Engineer: The starting design is a 92-residue minibinder against a response regulator receiver from Hylemonella gracilis.

Target: MFEMLEWVIVIEFDPLVRALLVEWLEEIRPGVLSFDGRQVLPAVGASLVVVDLGNDRRQGADNIRRLRTLYPGVPLLGLSTQAREGIAAGGEAARRLGVDMLLPKPCERELLLQAARTLMAVT

Starting design: NEIEELYHALNGVMKAIIIAYNEAGDSEEAREAEIEASKAFIEALKLFAEALEEELERAEDEEEKKEAKEFLKAVKKQIKRIEESLAELESQ

Backbone model:
């Protein structure tokens, strides 16, 4: 066990979507902490951050900068209503937003888990 | 196993701290809540470290000892990370 005691962080405003994301991610990682985006985030080590980028590009960019400061070197998986279907990992849209991978909202379970496994395997 | 149970308990405590201290949102109280939540996270991790040290002393299985040692190292790393973040918060 090389990366012990690192959490998966979920940031999602909608409480039903947040609960679903946690349920899915707990299938591959038991340490999942979730937030609605208004809360103080812990300065713990994380293996992945899953973040809802919202509908406001400026708000999303500000959130990403804050997350990069708090979780340096941690993979960021963005969820956006403006993302195209399918995995565009490392694509221009993801790079432009400053995330490592961008997935559409609504997000399918298998797509989320595949992305999460991919991102956590690099670390 | 015993370490797995301790880990689940830690996760439960971490979740409870998030609920109790991070309900302030973006209010003026949010900074104070961050400081207090950070202190609570540190205390939870210290208690978990103490439990791991006890398990390390009691364990007869070499794999359990190795797992406990690795977890203890990770816990100390997390405590240090949060302590550094807390120190920055308090210096402002």
């Amino acid at each position: 066990m090389f990366e012990m005691l690192e959490w998966v962080i979920v940031i999602e405003f909608d409480p039903l979507v947040r609960a679903l994301l946690v349920e899915w991610l707990e299938e591959i990682r038991p340490g999942v902490l979730s937030f609605d985006g208004r809360q103080v985030l812990p300065a713990v080590g994380a293996s992945l951050v899953v973040v809802d980028l919202g509908n406001d590009r400026r708000q999303g960019a500000d959130n990403i900068r804050r997350l990069r400061t708090l979780y340096p070197g941690v993979p960021l998986l963005g969820l956006s209503t403006q993302a195209r279907e399918g995995i565009a990992a490392g694509g221009e849209a993801a790079r432009r937003l400053g995330v490592d991978m961008l997935l559409p909202k609504p997000c399918e379970r298998e797509l989320l888990l595949q992305a999460a496994r991919t991102l956590m395997a690099v670390t | 196993n015993e370490i797995e149970e301790l880990y689940h308990a830690l996760n439960g405590v971490m979740k409870a701290i998030i609920i109790a201290y991070n309900e302030a949102g973006d209010s003026e109280e949010a900074r104070e809540a961050e400081i207090e939540a950070s202190k609570a996270f540190i205390e939870a991790l210290k208690l978990f470290a103490e439990a791991l040290e006890e398990e390390l002393e009691r364990a007869e299985d070499e794999e359990e000892k190795k797992e406990a040692k690795e977890f203890l190292k990770a816990v100390k790393k997390q405590i240090k990370r949060i302590e550094e973040s807390l120190a920055e918060l308090e210096s402002q």

How does it sit?

Analyst: All structures and binding outcomes here are computed predictions, not assay measurements. The binder's first helix lays Y7, M14 and I18 across target L5, P30, W7, L33 and F35. Its second meets the target loop at V40 and P42, and its third reaches target L5, W7 and A43 to G45. This is our initial reference, the best design so far, on which each candidate is built. Swaps always name binder residues.

Engineer: What about L45R/Q78A? L45 grazes target L5 and W7, while Q78 rests against both and hydrogen-bonds to the backbone of target L5 and G45.

Analyst: It is far inferior by the score, with no reliable placement on the target. A charge near hydrophobic residues may hurt, as may the gap alanine leaves.

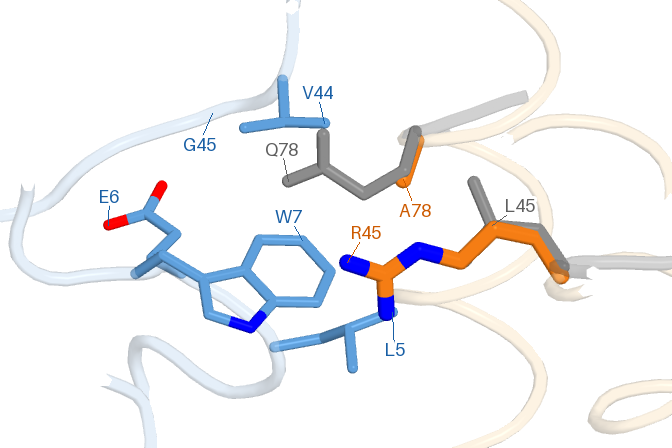
L45R/Q78A overlaid on the reference pose, with old side chains gray, new ones orange, and target residues including L5, W7 and G45 blue. Throughout, dashed lines are the polar contacts of just the one model drawn; the text follows the consensus of the predictions, so the two can differ.

Engineer: And Y7K/F41Y/Q78L? Besides changing Q78, it replaces Y7, which lies against target L5 and P30, and F41, which covers target P42.

Analyst: The predicted effect is strongly negative, and the binding pose is uncertain. All three helices change together, so no single swap can be blamed.

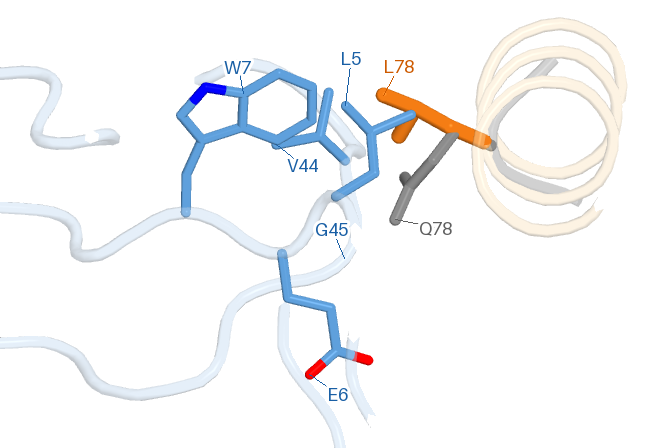
Q78L overlaid on the reference pose near target L5, W7 and G45.

Engineer: Y7V/Q78V puts valine at two of those positions, both touching target L5.

Analyst: By the score it is far inferior, and no dependable complex emerges. Valine may be too short to cover the surface under the tyrosine ring.

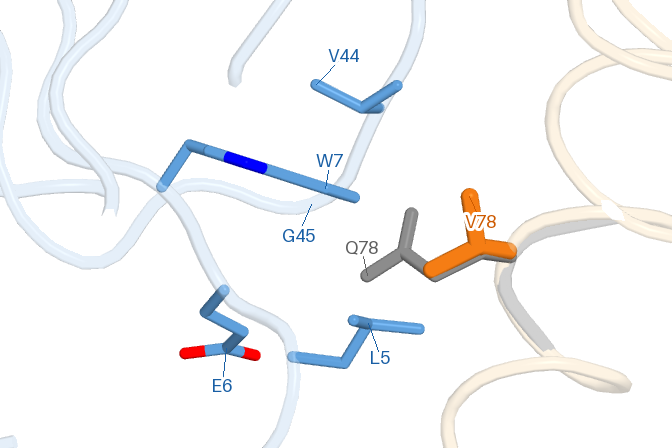
Q78V superimposed on the reference pose beside target L5, W7 and V44.

Engineer: How does Q78Y/R81A fare? R81, a turn beyond Q78, lies along target A43, V44 and G45.

Analyst: It has a large negative predicted effect and no trustworthy pose. Tyrosine could crowd the site, while alanine gives up arginine's reach.

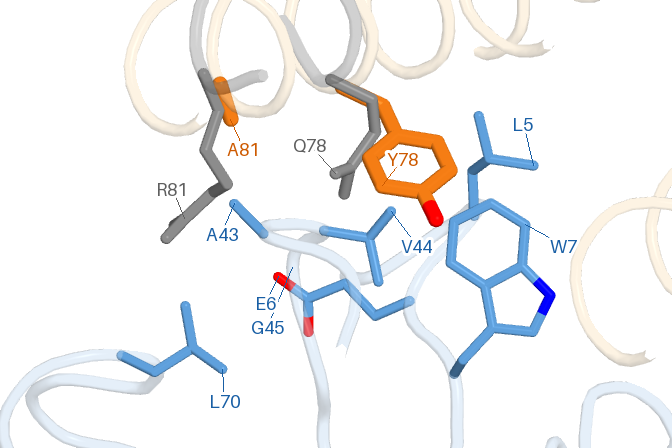
Q78Y/R81A overlaid on the reference pose near target W7, A43, V44 and G45.

Engineer: Take N11M/E90Q. N11 in helix 1 hydrogen-bonds to target W7, and E90 in helix 3 has no steady contact.

Analyst: This candidate is far inferior by the score and cannot be placed reliably. Methionine's inability to reproduce that hydrogen bond is a plausible cause.

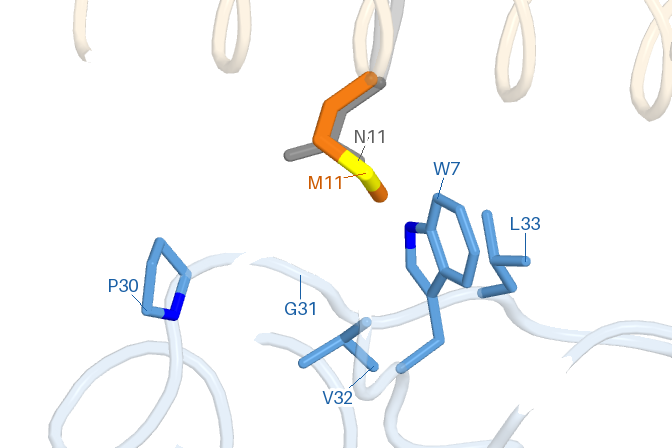
N11M with target W7, P30 and L33.

Engineer: And D26E/L45M/E70V? Loop residue D26 brushes target R38, L45 grazes target L5 and W7, and E70 in helix 3 has no regular partner.

Analyst: The predicted effect is strongly negative, leaving the pose unresolved. Such light original contacts do not explain the loss.

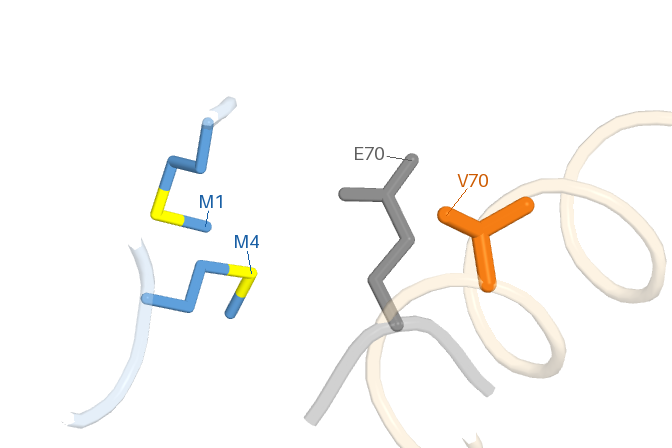
E70V overlaid on the reference pose near target M1 and M4.

Engineer: K15R/F41N/Q78H alters helix 1's salt bridge to target E26, the ring on target P42, and Q78's bonds to the target backbone.

Analyst: It is far inferior by the score, without a credible pose. Small, polar asparagine may cover proline poorly, though the other swaps could contribute.

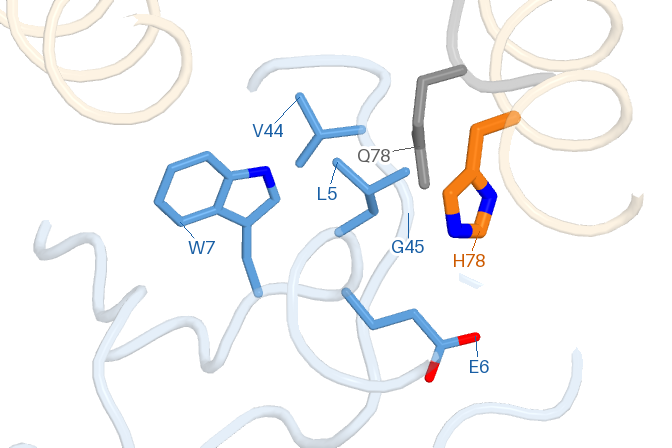
Q78H with target L5, W7 and G45.

Engineer: What of I82T/S85A in helix 3? I82 sits against target V44, and S85 skims target A43.

Analyst: The predicted effect is large and negative, with placement in doubt. Threonine offers valine less hydrophobic surface than isoleucine does, which may matter.

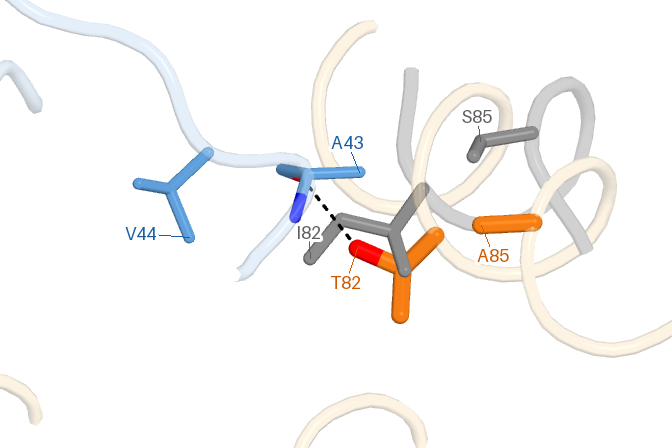
I82T/S85A with target A43 and V44.

Engineer: Y7K/L45M replaces the ring on target L5 and P30 and the leucine grazing target L5 and W7.

Analyst: This pair is far inferior by the score and lacks a reliable pose. Every candidate removing that ring has lost, suggesting it matters, though none removes it alone.

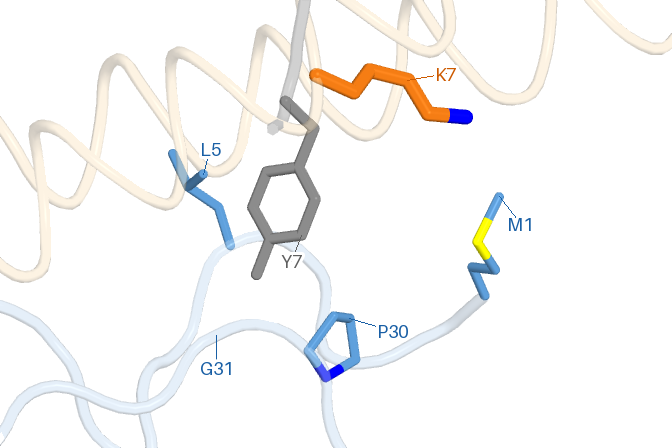
Y7K overlaid on the reference pose near target L5, P30 and G31.

Engineer: In the binder's loop, N22 touches target Q39 and D26 brushes target R38. What does N22V/D26Q do?

Analyst: Its predicted effect is strongly negative, with no convincing complex. Valine may resist a turn that asparagine allows, and glutamine removes a negative charge near arginine.

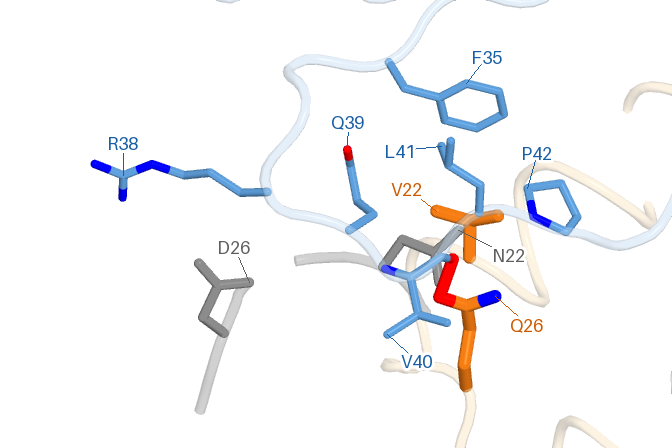
N22V/D26Q with target R38, Q39 and V40.

Engineer: And N22V/Q78F, changing the contact with target Q39 and the glutamine beside target L5 and W7?

Analyst: It too is far inferior by the score, its pose uncertain. Loop strain or excess bulk at binder position 78 could be responsible.

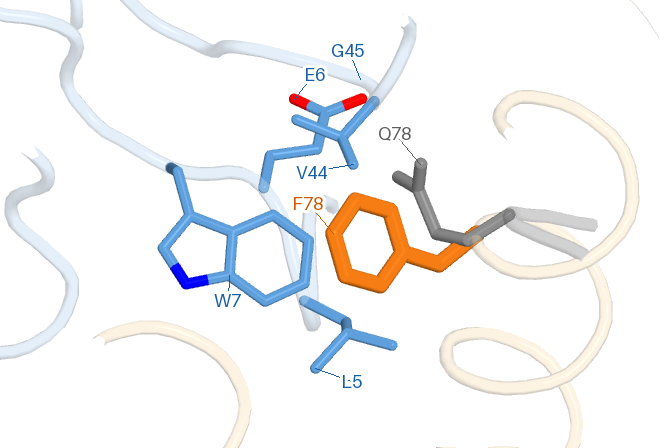
Q78F superimposed on the reference pose beside target L5, W7 and V44.

Engineer: Consider E34D/F41H/F71L. E34 leans on target V40, F41 covers target P42, and F71 in helix 3 just reaches target L5.

Analyst: A large negative effect is predicted, and the binder has no dependable placement. Shorter aspartate and more polar histidine may both fit the target loop less well.

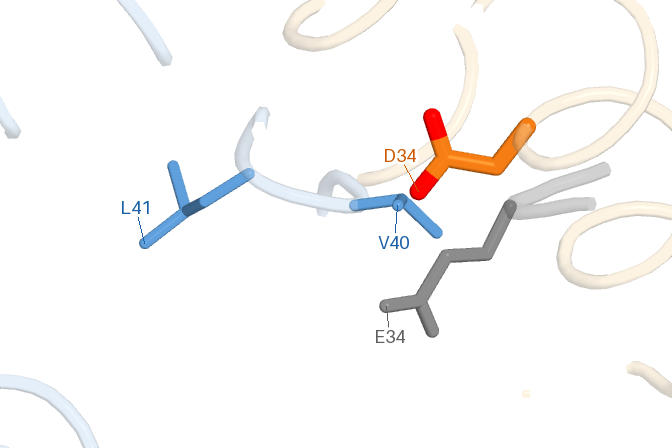
E34D overlaid on the reference pose near target V40 and L41.

Engineer: N11M/D26T changes the hydrogen-bond partner of target W7 and the residue brushing target R38.

Analyst: The candidate is far inferior by the score, again without a credible pose. Two losses sharing N11M strengthen the suspicion that the bond matters.

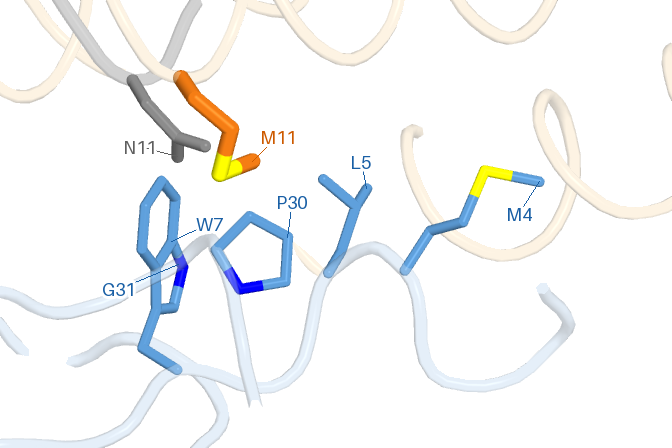
N11M with target L5, W7 and P30.

Engineer: How about D26E/A74L? D26 only brushes target R38, and A74 in helix 3 only brushes target L5.

Analyst: It is inferior by the score, so the starting design remains the reference. Binder E26 lies against target R38 and forms a salt bridge, binder L74 meets target L5, and binder E67 gains target F2. These added contacts do not explain the decline.

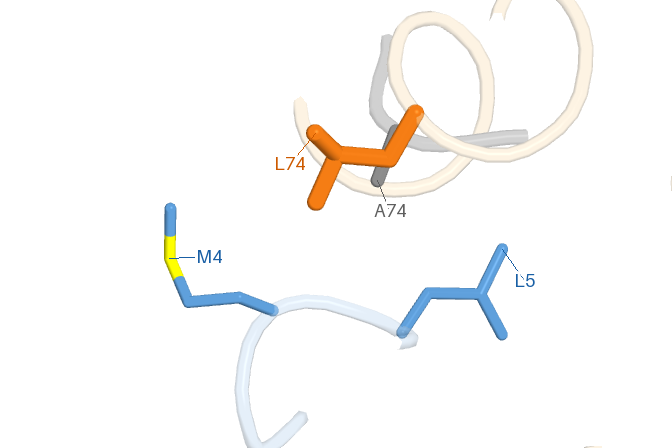
A74L with target M4 and L5.

Engineer: Y21F/S38Q changes a loop residue and a helix 2 residue, neither in steady contact with the target.

Analyst: The predicted effect is positive, and this becomes the reference. F21 settles against target V40, and Q38 hydrogen-bonds to the backbone of target L41 and A43. Contact with target A43 passes from binder R81 to I82. Phenylalanine plausibly suits the nonpolar valine, and glutamine reaches farther than serine, but their contributions cannot be separated.

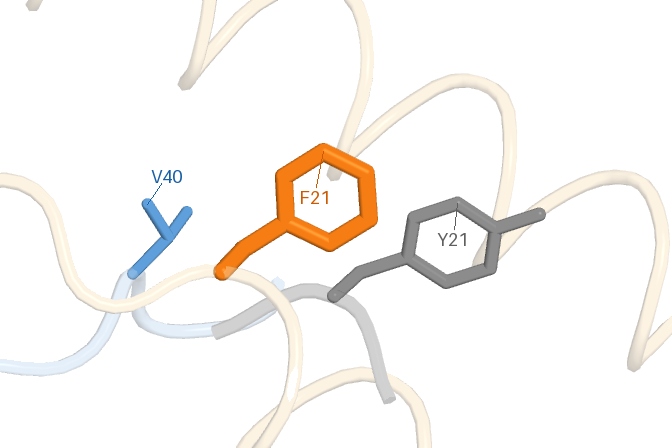
Y21F with target V40.

Engineer: What about Q78T/S85R? Q78 now rests on target V44, still bonding to the backbone of target L5 and G45. S85 skims target A43.

Analyst: It is far superior by the score and becomes the reference. T78 keeps target V44 without those hydrogen bonds, so they are dispensable here. R85 lies against target A43. Binder E23 gains packing and a backbone-to-backbone bond with target R38, plus a salt bridge to target R66. A compact threonine and a longer arginine may together seat the target loop better.

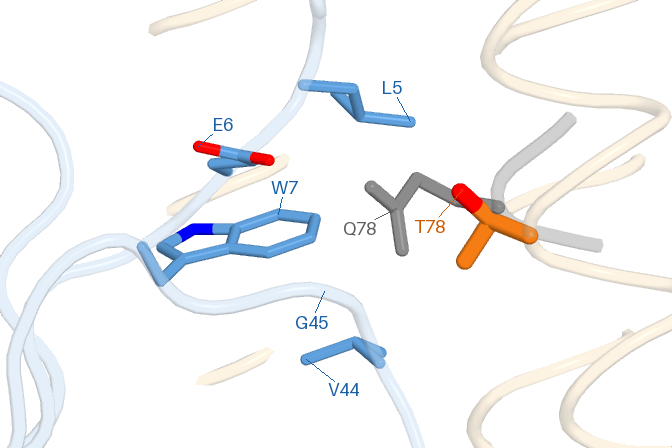
Q78T with target L5, V44 and G45.

Engineer: And Y7F/E34Q? Y7 still lies on target L5 and P30, and E34 on target V40.

Analyst: The predicted effect is strongly negative, with no reliable pose, so the reference stands. Both swaps roughly preserve shape, and the old contacts do not reveal why losing a hydroxyl or a charge costs so much.

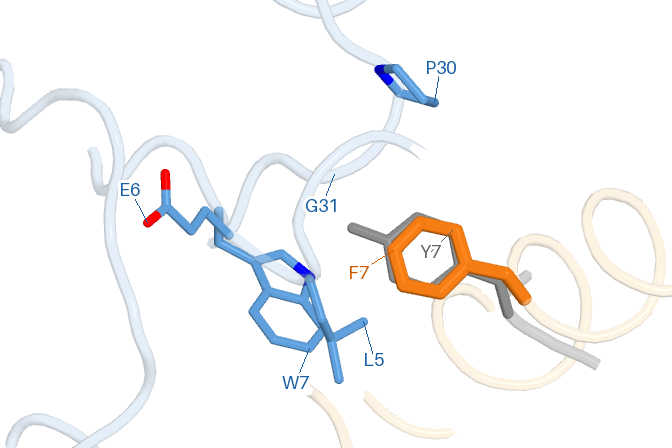
Y7F with target L5, W7 and P30.

Engineer: Take Y7F/A33Q/F71L. Y7 has those same contacts, A33 in helix 2 grazes target V40, and F71 now rests on target M4 and L5.

Analyst: Superior by the score, it becomes the reference. F7 nestles among target F2, L5, W7, P30 and G31, L71 meets target F2 and L5, and Q33 still only grazes target V40. Binder I3 gains target F2, and binder F21 forms a backbone-to-backbone bond with target V40. Meanwhile binder M14 loses target W7, and binder E23 loses its packing with target R38 and its salt bridge.

F7 and L71 may jointly make a hydrophobic seat for target F2. Since Y7F is tolerated here, E34Q looks the likelier cause of the previous loss, unless F7 needs its new companions.

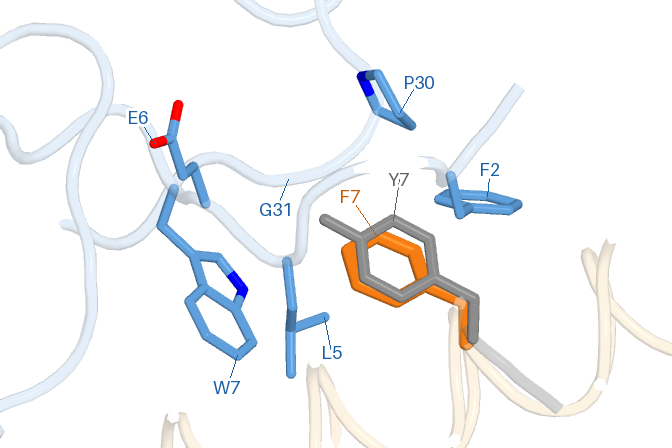
Y7F with target F2, L5, W7 and P30.

Engineer: What does V75Y/R85E do? Both are in helix 3, V75 against target L5 and R85 against target A43.

Analyst: Its predicted effect is large and negative, so neither swap is kept. Y75 contacts target M4, L5 and W7 and bonds to the M4 backbone, but the binder shifts and E85 scarcely reaches target A43. Binder I3 and F7 lose target F2, and binder I18 loses target Q39. Tyrosine may wedge the interface apart, while glutamate may cover the loop less well.

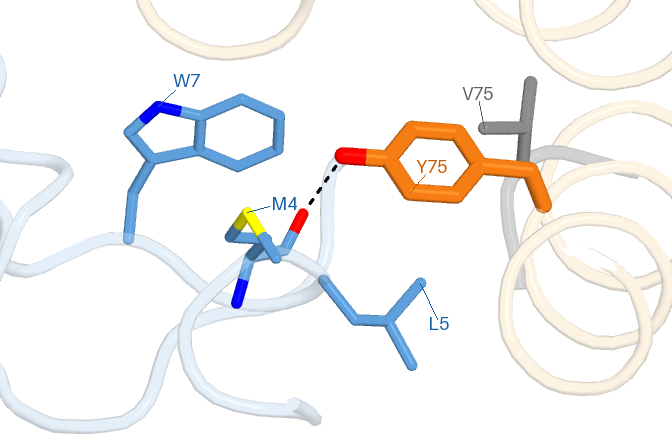
V75Y with target M4, L5 and W7.

Engineer: Which design is best overall?

Analyst: The one carrying Y7F/Y21F/A33Q/S38Q/F71L/Q78T/S85R. It is far superior to the start by the score, with a confidently predicted interface.

Final design: NEIEELFHALNGVMKAIIIAFNEAGDSEEAREQEIEAQKAFIEALKLFAEALEEELERAEDEEEKKEAKELLKAVKKTIKRIEERLAELESQ

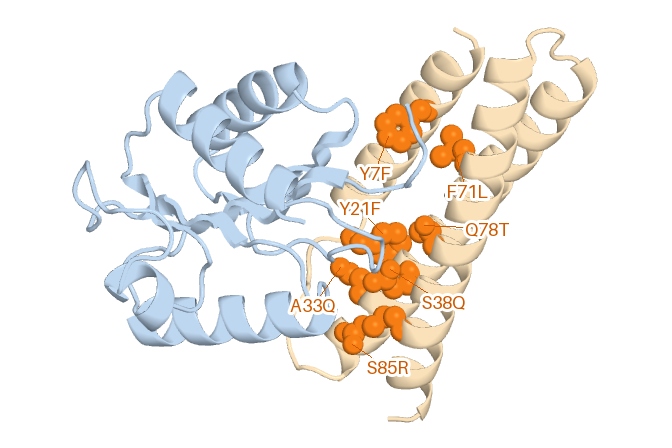
The final complex, with the target pale blue, the binder pale orange and side chains differing from the start as orange spheres.

Engineer: So what does this target want from a binder?

Analyst: The predictions favor covering two regions, though no swap is tested alone. The hydrophobic patch of target F2, L5, W7 and P30 suits an aromatic ring at binder position 7, aliphatic I3, L71 and V75 around it, and N11 as a hydrogen-bond partner for the tryptophan. Binder M14 and I18 extend that cover over target L33 and F35.

The target loop from R38 to V44 suits packing combined with hydrogen bonds to its backbone. Binder F21 and E34 meet target V40, binder F41 covers target P42, and binder Q38 and R81 provide long polar side chains that reach the backbone. Compact T78, hydrophobic I82 and long R85 on the binder cover target V44 and A43. Nearby, binder D26 forms a salt bridge with target R66.

The predictions disfavor candidates that remove the ring at binder position 7, replace N11, N22, D26, E34 or F41, or put aromatic bulk at 75 or 78. They favor keeping both regions seated together over simply adding local contacts.